The binder covers a surface of a cupin domain-containing protein where proline-rich loops, dotted with aspartates, border largely hydrophobic strands. It is a helical minibinder of 93 residues.

Target: MQRESSDLPLARRVIVGLNDSSASTVIADDRNLPSTRLPNGIVLQELWQQRTIPAEPDDRPEPEWTLGPAAPMQGAVVRILTVPAAKGGEPARPDLHTDPSLHVITMLDGELDFVLQDGDVTLGFGDSIVLRGTMHDLRNLQPRPATFVYTSFPLVEGGLKDH

Starting binder: MSLSLMAFRLYFFVRKTKDKEAIEELFEELKELFKEEEDEREDKELFEMIKELFEEAMEFFEKAAEKDEELTDEEVEKLQEMLNEIFFLLKFV

Computed backbone of the complex, before any changes:
């Protein structure tokens, strides 16, 4: 089955908490996660922003999460990204870059090419990659969108390569 | 050297050292990279947003550095928060 109007996954997010009797219960059940279309056409959906680690015992979802740094300085973010289908013609040259986050990425749909300094890795449904402050880029070379979830943590001083 | 790699180095360097002259040198190098890339960027609005964030970080550093003391831990943390916004806009992952 093909999505037609937005190329967005219909992600459902269920958040569990306690009711007035201190029993576990659903406190939010969202079928339209907040989403933003980024300038390069990528669509970002926020699943969770964890302000600190260790987590506060009664953290609650923030209804007005704003796009900001890749991860909070003391916490983590979990996001779903959808990379649009490749346009026809020659693919753009890779734009290798890095950032001060550890990214754990798992493919949910479609296929992505992860470009490294020493080659490419192509990932599809169920495959994962871990990036720890290394140079990389990602490209969708397929004529259909690709979707992944990532969890990002801030890196502390001293990434893999001593600078 | 790319903007992201230079900003990455600055991000960790401000935590690693409180040598204000060394930090200033990295800011100047990054400033020159912004000049070199300004005419080559296709998305001028996004690039201008990134440049404004960088300028705010640089102004914050310059103000904090005017005193005869090392940067405080709070000043370093704030500077890292400002630089962290730049990475998100440069690339999203």
């Amino acid at each position: 089955m093909q999505r037609e109007s937005s190329d967005l996954p219909l992600a459902r997010r269920v958040i569990v908490g306690l009711n007035d009797s201190s029993a576990s219960t659903v406190i939010a059940d969202d079928r339209n996660l907040p989403s933003t279309r980024l300038p390069n056409g990528i669509v970002l959906q926020e699943l969770w922003q964890q302000r600190t680690i260790p987590a506060e015992p009664d953290d609650r979802p923030e209804p007005e999460w704003t796009l900001g740094p890749a991860a909070p300085m003391q916490g983590a973010v979990v996001r779903i990204l959808t990379v649009p289908a490749a346009k026809g013609g020659e693919p753009a040259r890779p734009d290798l870059h890095t950032d001060p986050s550890l990214h754990v990425i798992t493919m949910l749909d479609g296929e992505l090419d992860f470009v490294l300094q020493d080659g490419d890795v192509t990932l599809g449904f169920g495959d994962s990659i871990v990036l720890r402050g290394t140079m990389h880029d990602l490209r969708n070379l397929q004529p259909r969108p690709a979707t992944f979830v990532y969890t990002s943590f801030p890196l502390v001083e001293g990434g893999l390569k001593d600078h | 050297m790319s903007l992201s790699l230079m900003a990455f180095r600055l991000y960790f360097f401000v935590r690693k050292t409180k040598d204000k002259e060394a930090i200033e040198e990295l800011f100047e190098e990054l400033k020159e990279l912004f000049k070199e890339e300004e005419d080559e960027r296709e998305d001028k609005e996004l690039f201008e947003m990134i440049k404004e964030l960088f300028e705010e970080a640089m102004e914050f550093f310059e103000k904090a550095a005017e005193k005869d003391e090392e940067l405080t831990d709070e000043e370093v943390e704030k500077l890292q928060e400002m630089l962290n916004e730049i990475f998100f806009l440069l690339k999203f992952v």

Nothing here is measured: every structure and effect on binding is a model's prediction. Each round alters the binder and compares it with the parent, the best design so far.

Problem: Do p.Phe8Leu and p.Gln80Glu make a stronger binder, a weaker one, or no difference?

Solution: A weaker binder is predicted. In helix 1, Leu8 keeps target Asp99 and Pro100 but loses the ring's reach to Thr98 and Gly133. In helix 4, Glu80 only grazes target Met73, where glutamine rested. Either loss could be responsible.

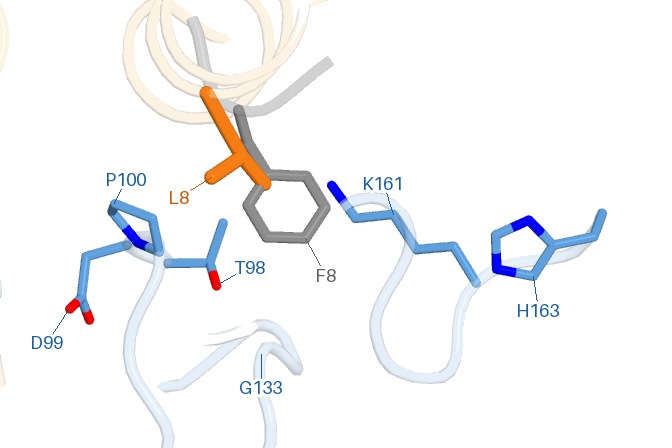
Change p.Phe8Leu near target Thr98, Asp99, Pro100 and Gly133, with the old side chain gray, the new orange and target residues blue. Each close-up shows one of several predicted models, with close polar atoms joined by dashes; a bond that most other predictions lack is treated as absent in the text.

Problem: Do p.Ser2Asn and p.Phe92Pro disrupt association with the target?

Solution: No, predicted association is promoted. Near the N-terminus, Asn2 hydrogen-bonds to the backbone of target Leu96, which serine only brushed. In the tail, Pro92 keeps target Leu38 and trades Asn40 for Ile42, plausibly suiting a compact, nonpolar ring. Both changes enter the parent.

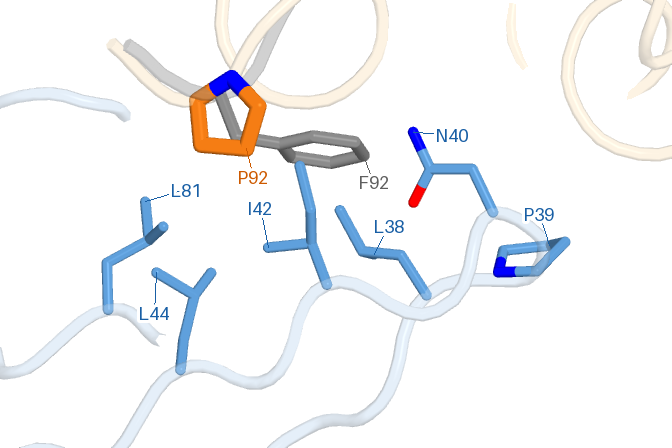
Change p.Phe92Pro beside target Leu38, Asn40 and Ile42.

Problem: Rate p.Tyr11Phe with p.Phe87Val: helps, hurts, or neutral?

Solution: The pair hurts predicted binding badly. Phe11, in helix 1, keeps target Pro100 and adds Met73. Val87, in helix 4, keeps target Asp99 but no longer reaches Pro100, and binder Ser4 loses its hydrogen bond to target Thr98. Valine may be too short, though the tyrosine's hydroxyl goes too.

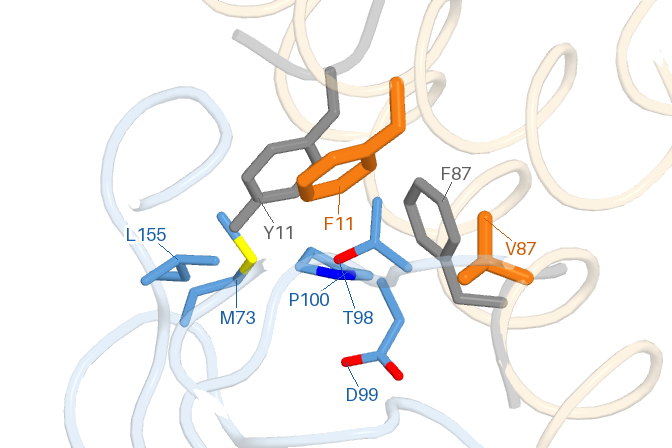
Changes p.Tyr11Phe and p.Phe87Val around target Met73, Asp99 and Pro100.

Problem: Do p.Leu5Gln and p.Phe87Leu improve recognition of the target?

Solution: No, predicted recognition is about the same, so the parent stays. Gln5, in helix 1, turns glancing contacts into packing against target Met135 and a hydrogen bond to the Leu96 backbone. Leu87 gives up target Asp99 but, unlike valine, retains Pro100. Gains and losses may cancel.

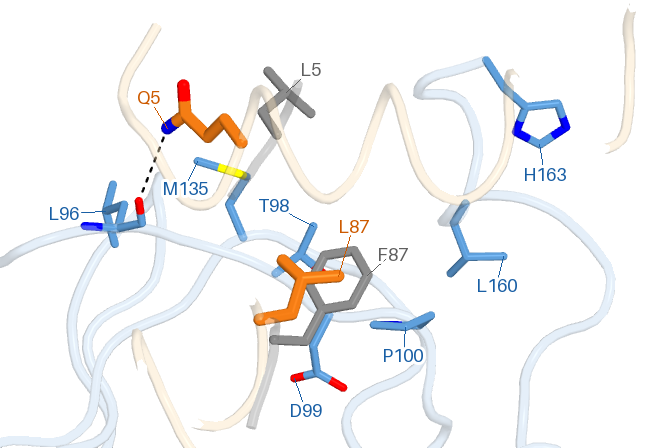
Changes p.Leu5Gln and p.Phe87Leu near target Leu96, Pro100 and Met135.

Problem: Do p.Leu5Gln and p.Asn84Leu leave affinity intact?

Solution: Predicted affinity actually increases. Gln5 again lies against target Met135. In helix 4, Asn84 only skimmed the target's loops, whereas Leu84 settles against Pro100, probably a better partner for a hydrocarbon side chain. Both changes are carried forward.

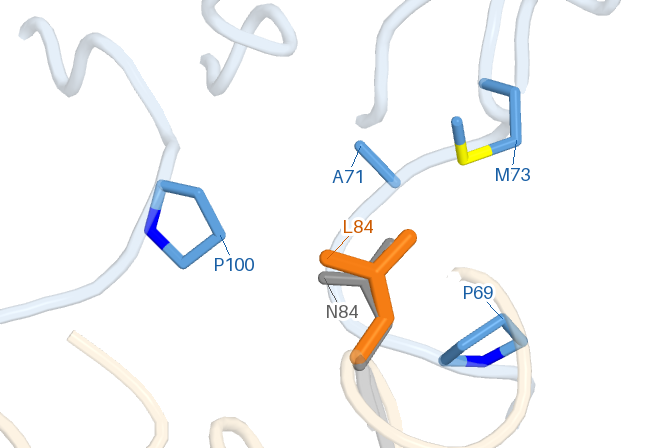
Change p.Asn84Leu among target Pro69, Ala71, Met73 and Pro100.

Problem: Evaluate p.Phe12Thr with p.Phe87Arg: better, worse, or equivalent?

Solution: A far worse binder is predicted. Phe12, in helix 1, spanned target Pro100 and Leu155 through Gly158; threonine merely grazes Glu157. Arg87 gains a salt bridge to target Asp99 and a hydrogen bond to the Thr98 backbone, but leaves Pro100. These polar gains apparently cannot replace the aromatic packing.

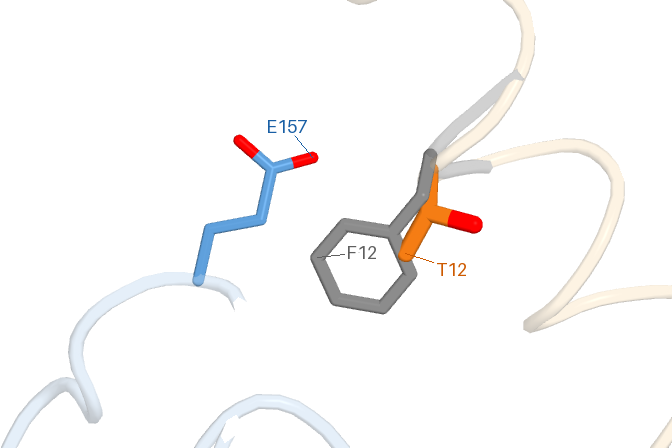
Change p.Phe12Thr near target Glu157, with the old binder laid onto the new pose.

Problem: Is the binder stronger, weaker, or unchanged after p.Arg41Ser and p.Leu84Ala?

Solution: Much weaker, by prediction. The binder loop loses its salt bridge from Arg41 to target Asp95, and Ala84 falls short of target Pro100, only brushing Ala70. Charge pairing and hydrophobic cover vanish together, so their costs cannot be separated.

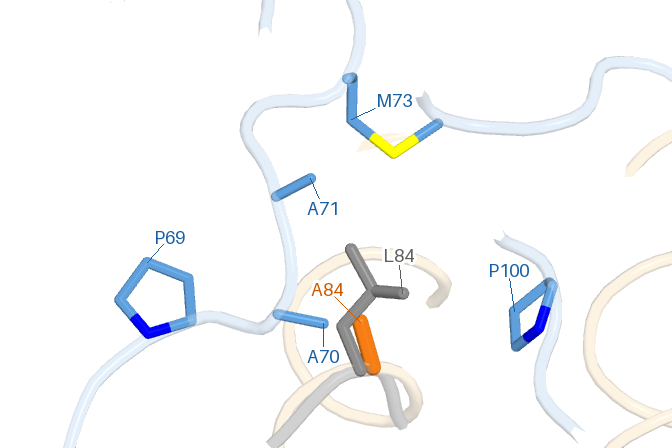
Change p.Leu84Ala near target Ala70 and Pro100.

Problem: Is association disrupted by p.Phe87His and p.Phe88Gln?

Solution: Yes, predicted association is severely disrupted. In the parent, Phe87 covers target Asp99 and Pro100, while Phe88 meets target Leu44 and Leu67. With both made more polar, the binder cannot be placed reliably, so no new contacts can explain the result.

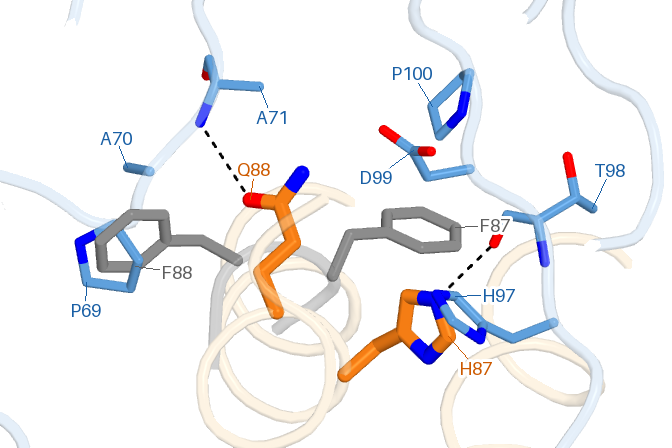
Changes p.Phe87His and p.Phe88Gln near target Pro69, Asp99 and Pro100.

Problem: Do p.Gln5Leu and p.Val93Glu help, hurt, or do neither?

Solution: They hurt greatly in the model. Leu5 loosens the contact with target Met135. The terminal Val93 nestled among target His103, Ile105, Phe148 and Tyr150, its backbone hydrogen-bonded to His97 and His136. Glu93 still bonds to His97 and touches Leu138, but loses that packing and brings negative charge near target Asp137, the likelier problem.

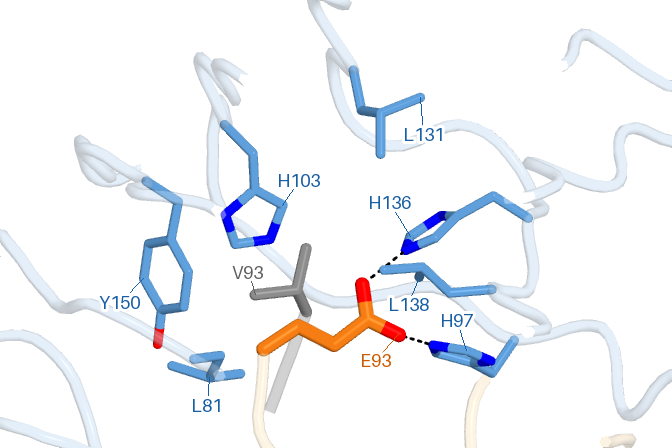
Change p.Val93Glu among target His97, His103, His136 and Tyr150.

Problem: Does recognition improve with p.Asn2Phe and p.Ser4Asn?

Solution: No, predicted recognition worsens. Asn4 preserves serine's contact with target His97 and hydrogen bond to the Thr98 backbone. Phe2, whose ring cannot replace asparagine's bond to target Leu96, finds no lasting partner. The salt bridge from binder Arg41 also goes.

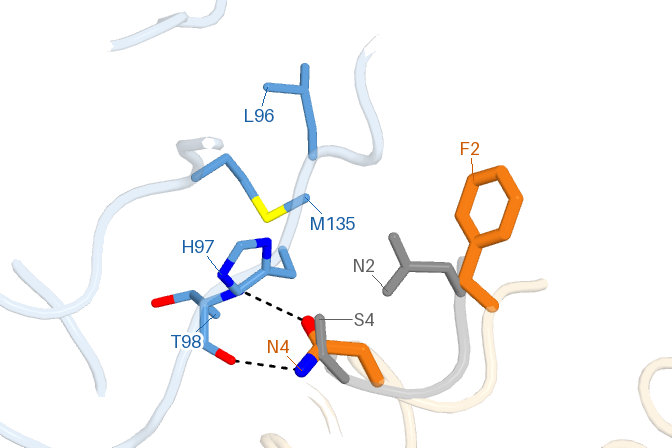
Changes p.Asn2Phe and p.Ser4Asn near target Leu96, His97 and Thr98.

Problem: Does affinity survive p.Phe8Ala and p.Leu89Ala intact?

Solution: No, predicted affinity drops. Phe8 covered target Thr98 through Pro100, plus Gly133 and Gly158; alanine just grazes Thr98. In helix 4, Ala89 loses only a faint touch on target Leu38, making position 8 the stronger suspect.

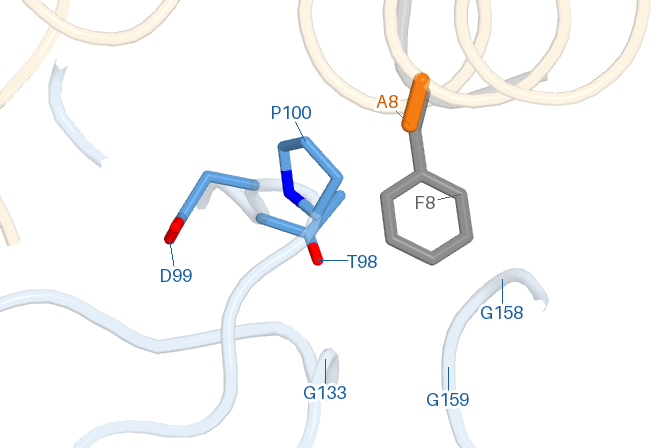
Change p.Phe8Ala near target Thr98, Asp99, Pro100 and Gly133.

Problem: Do p.Phe87Trp and p.Pro92Asn give a better, worse, or equivalent binder?

Solution: A much worse one is predicted, with no trustworthy placement on the target. Tryptophan might crowd target Asp99 and Pro100, and polar asparagine might suit proline's neighbors, target Leu38, Ile42, Leu44 and Leu81, poorly. Both ideas remain conjecture.

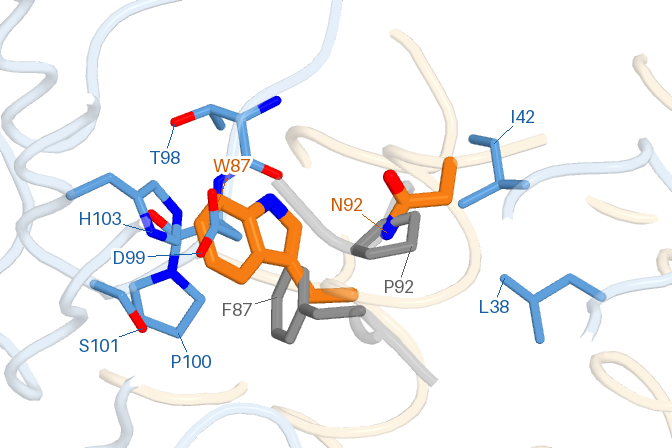
Changes p.Phe87Trp and p.Pro92Asn near target Leu38, Ile42 and Pro100, with the variant laid onto the parent's pose.

Problem: Sort p.Phe87Lys with p.Pro92Ile: stronger, weaker, or no change?

Solution: Far weaker predicted binding. Ile92 keeps proline's target partners except Ile42. Like arginine, Lys87 pairs with target Asp99 and bonds to the Thr98 backbone while abandoning Pro100, and binder Ser4 loses its own bond to Thr98. Charge again seems a poor substitute for the ring.

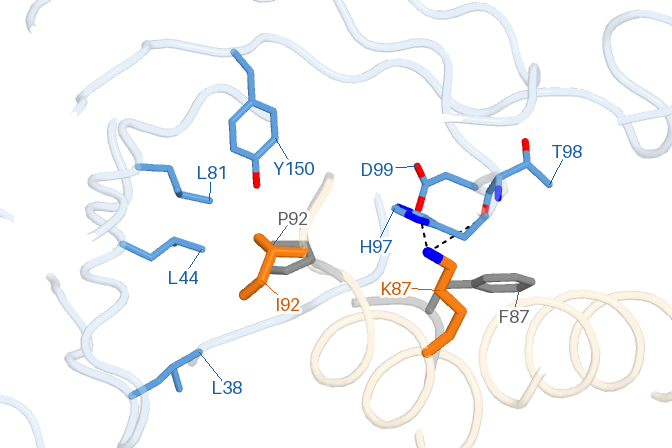
Changes p.Phe87Lys and p.Pro92Ile near target Leu38, Leu44, Thr98 and Asp99.

Problem: Do p.Leu46Phe and p.Phe88Asn disrupt association?

Solution: Yes, predicted association suffers. In helix 3, Phe46 meets target Pro39 as leucine did. Asn88 exchanges target Leu44 and Leu67 for Pro69, Ala70 and a hydrogen bond to the Ala71 backbone, while binder Pro92 loses target Leu81. The new bond apparently cannot offset the pair's costs.

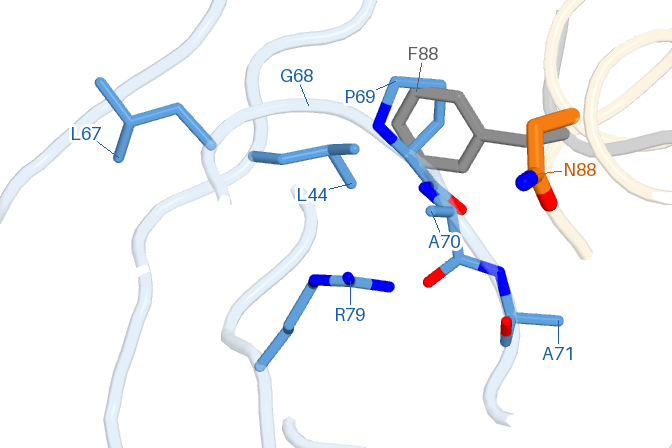
Change p.Phe88Asn among target Leu44, Leu67, Pro69 and Ala71.

Problem: Rate p.Glu40Ser with p.Phe88Gly: helpful, harmful, or neutral?

Solution: Helpful to predicted binding, and both join the parent. Position 40, in helix 2, has no persistent target contact either way. Gly88 also surrenders target Leu44 and Leu67, but binder Leu89 and Pro92 now reach target Pro69, and binder Met49 reaches target Pro39. Removing the side chain may let its neighbors approach, as asparagine's might not.

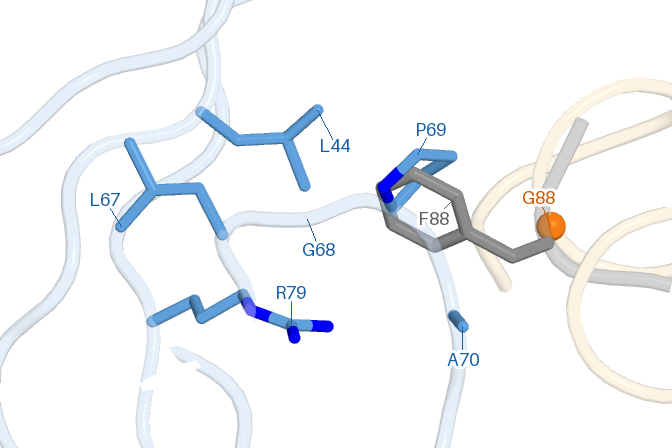
Change p.Phe88Gly near target Leu44, Leu67, Pro69 and Ala70.

Problem: Do p.Phe8Val and p.Lys16Arg improve recognition?

Solution: No, predicted recognition is essentially unaffected, and neither is kept. Val8 holds target Thr98 and Asp99, but both it and binder Leu84 lose Pro100. In helix 1, Arg16 forms a salt bridge with target Glu157 that lysine lacked, perhaps compensating.

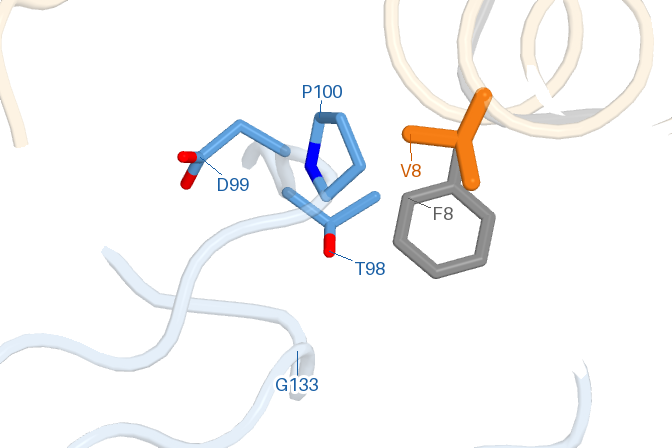
Change p.Phe8Val near target Thr98, Asp99 and Pro100.

The best design carries p.Ser2Asn, p.Leu5Gln, p.Glu40Ser, p.Asn84Leu, p.Phe88Gly and p.Phe92Pro. It has a confidently modelled interface and far better predicted binding than the start.

Final binder: MNLSQMAFRLYFFVRKTKDKEAIEELFEELKELFKEEEDSREDKELFEMIKELFEEAMEFFEKAAEKDEELTDEEVEKLQEMLLEIFGLLKPV

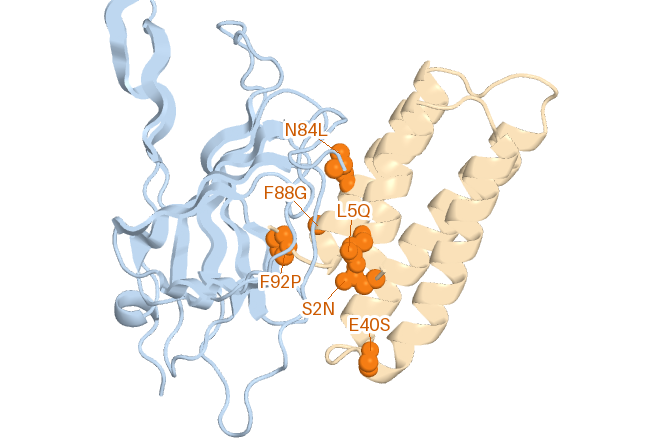
The whole final complex, with the target pale blue, the binder pale orange and side chains differing from the start as orange spheres.

What does this target want? Since changes come in pairs, individual preferences are inferences. The predictions favor hydrophobic cover around target Pro100 from binder Phe8, Tyr11, Phe12, Leu84 and Phe87, although valine at 8 and leucine at 87 are tolerated in the pairs tried. They favor Pro92 and a nonpolar Val93 against the target's strands, with glycine at 88. Around this core, binder Asn2 and Ser4 bond to the target backbone, Gln5 meets target Met135, and binder Arg41 and Lys91 pair with target Asp95 and Asp137. They disfavor an acidic side chain at 93, polar amides at 88, and trading the ring at 87 for a charge, even one that makes a salt bridge.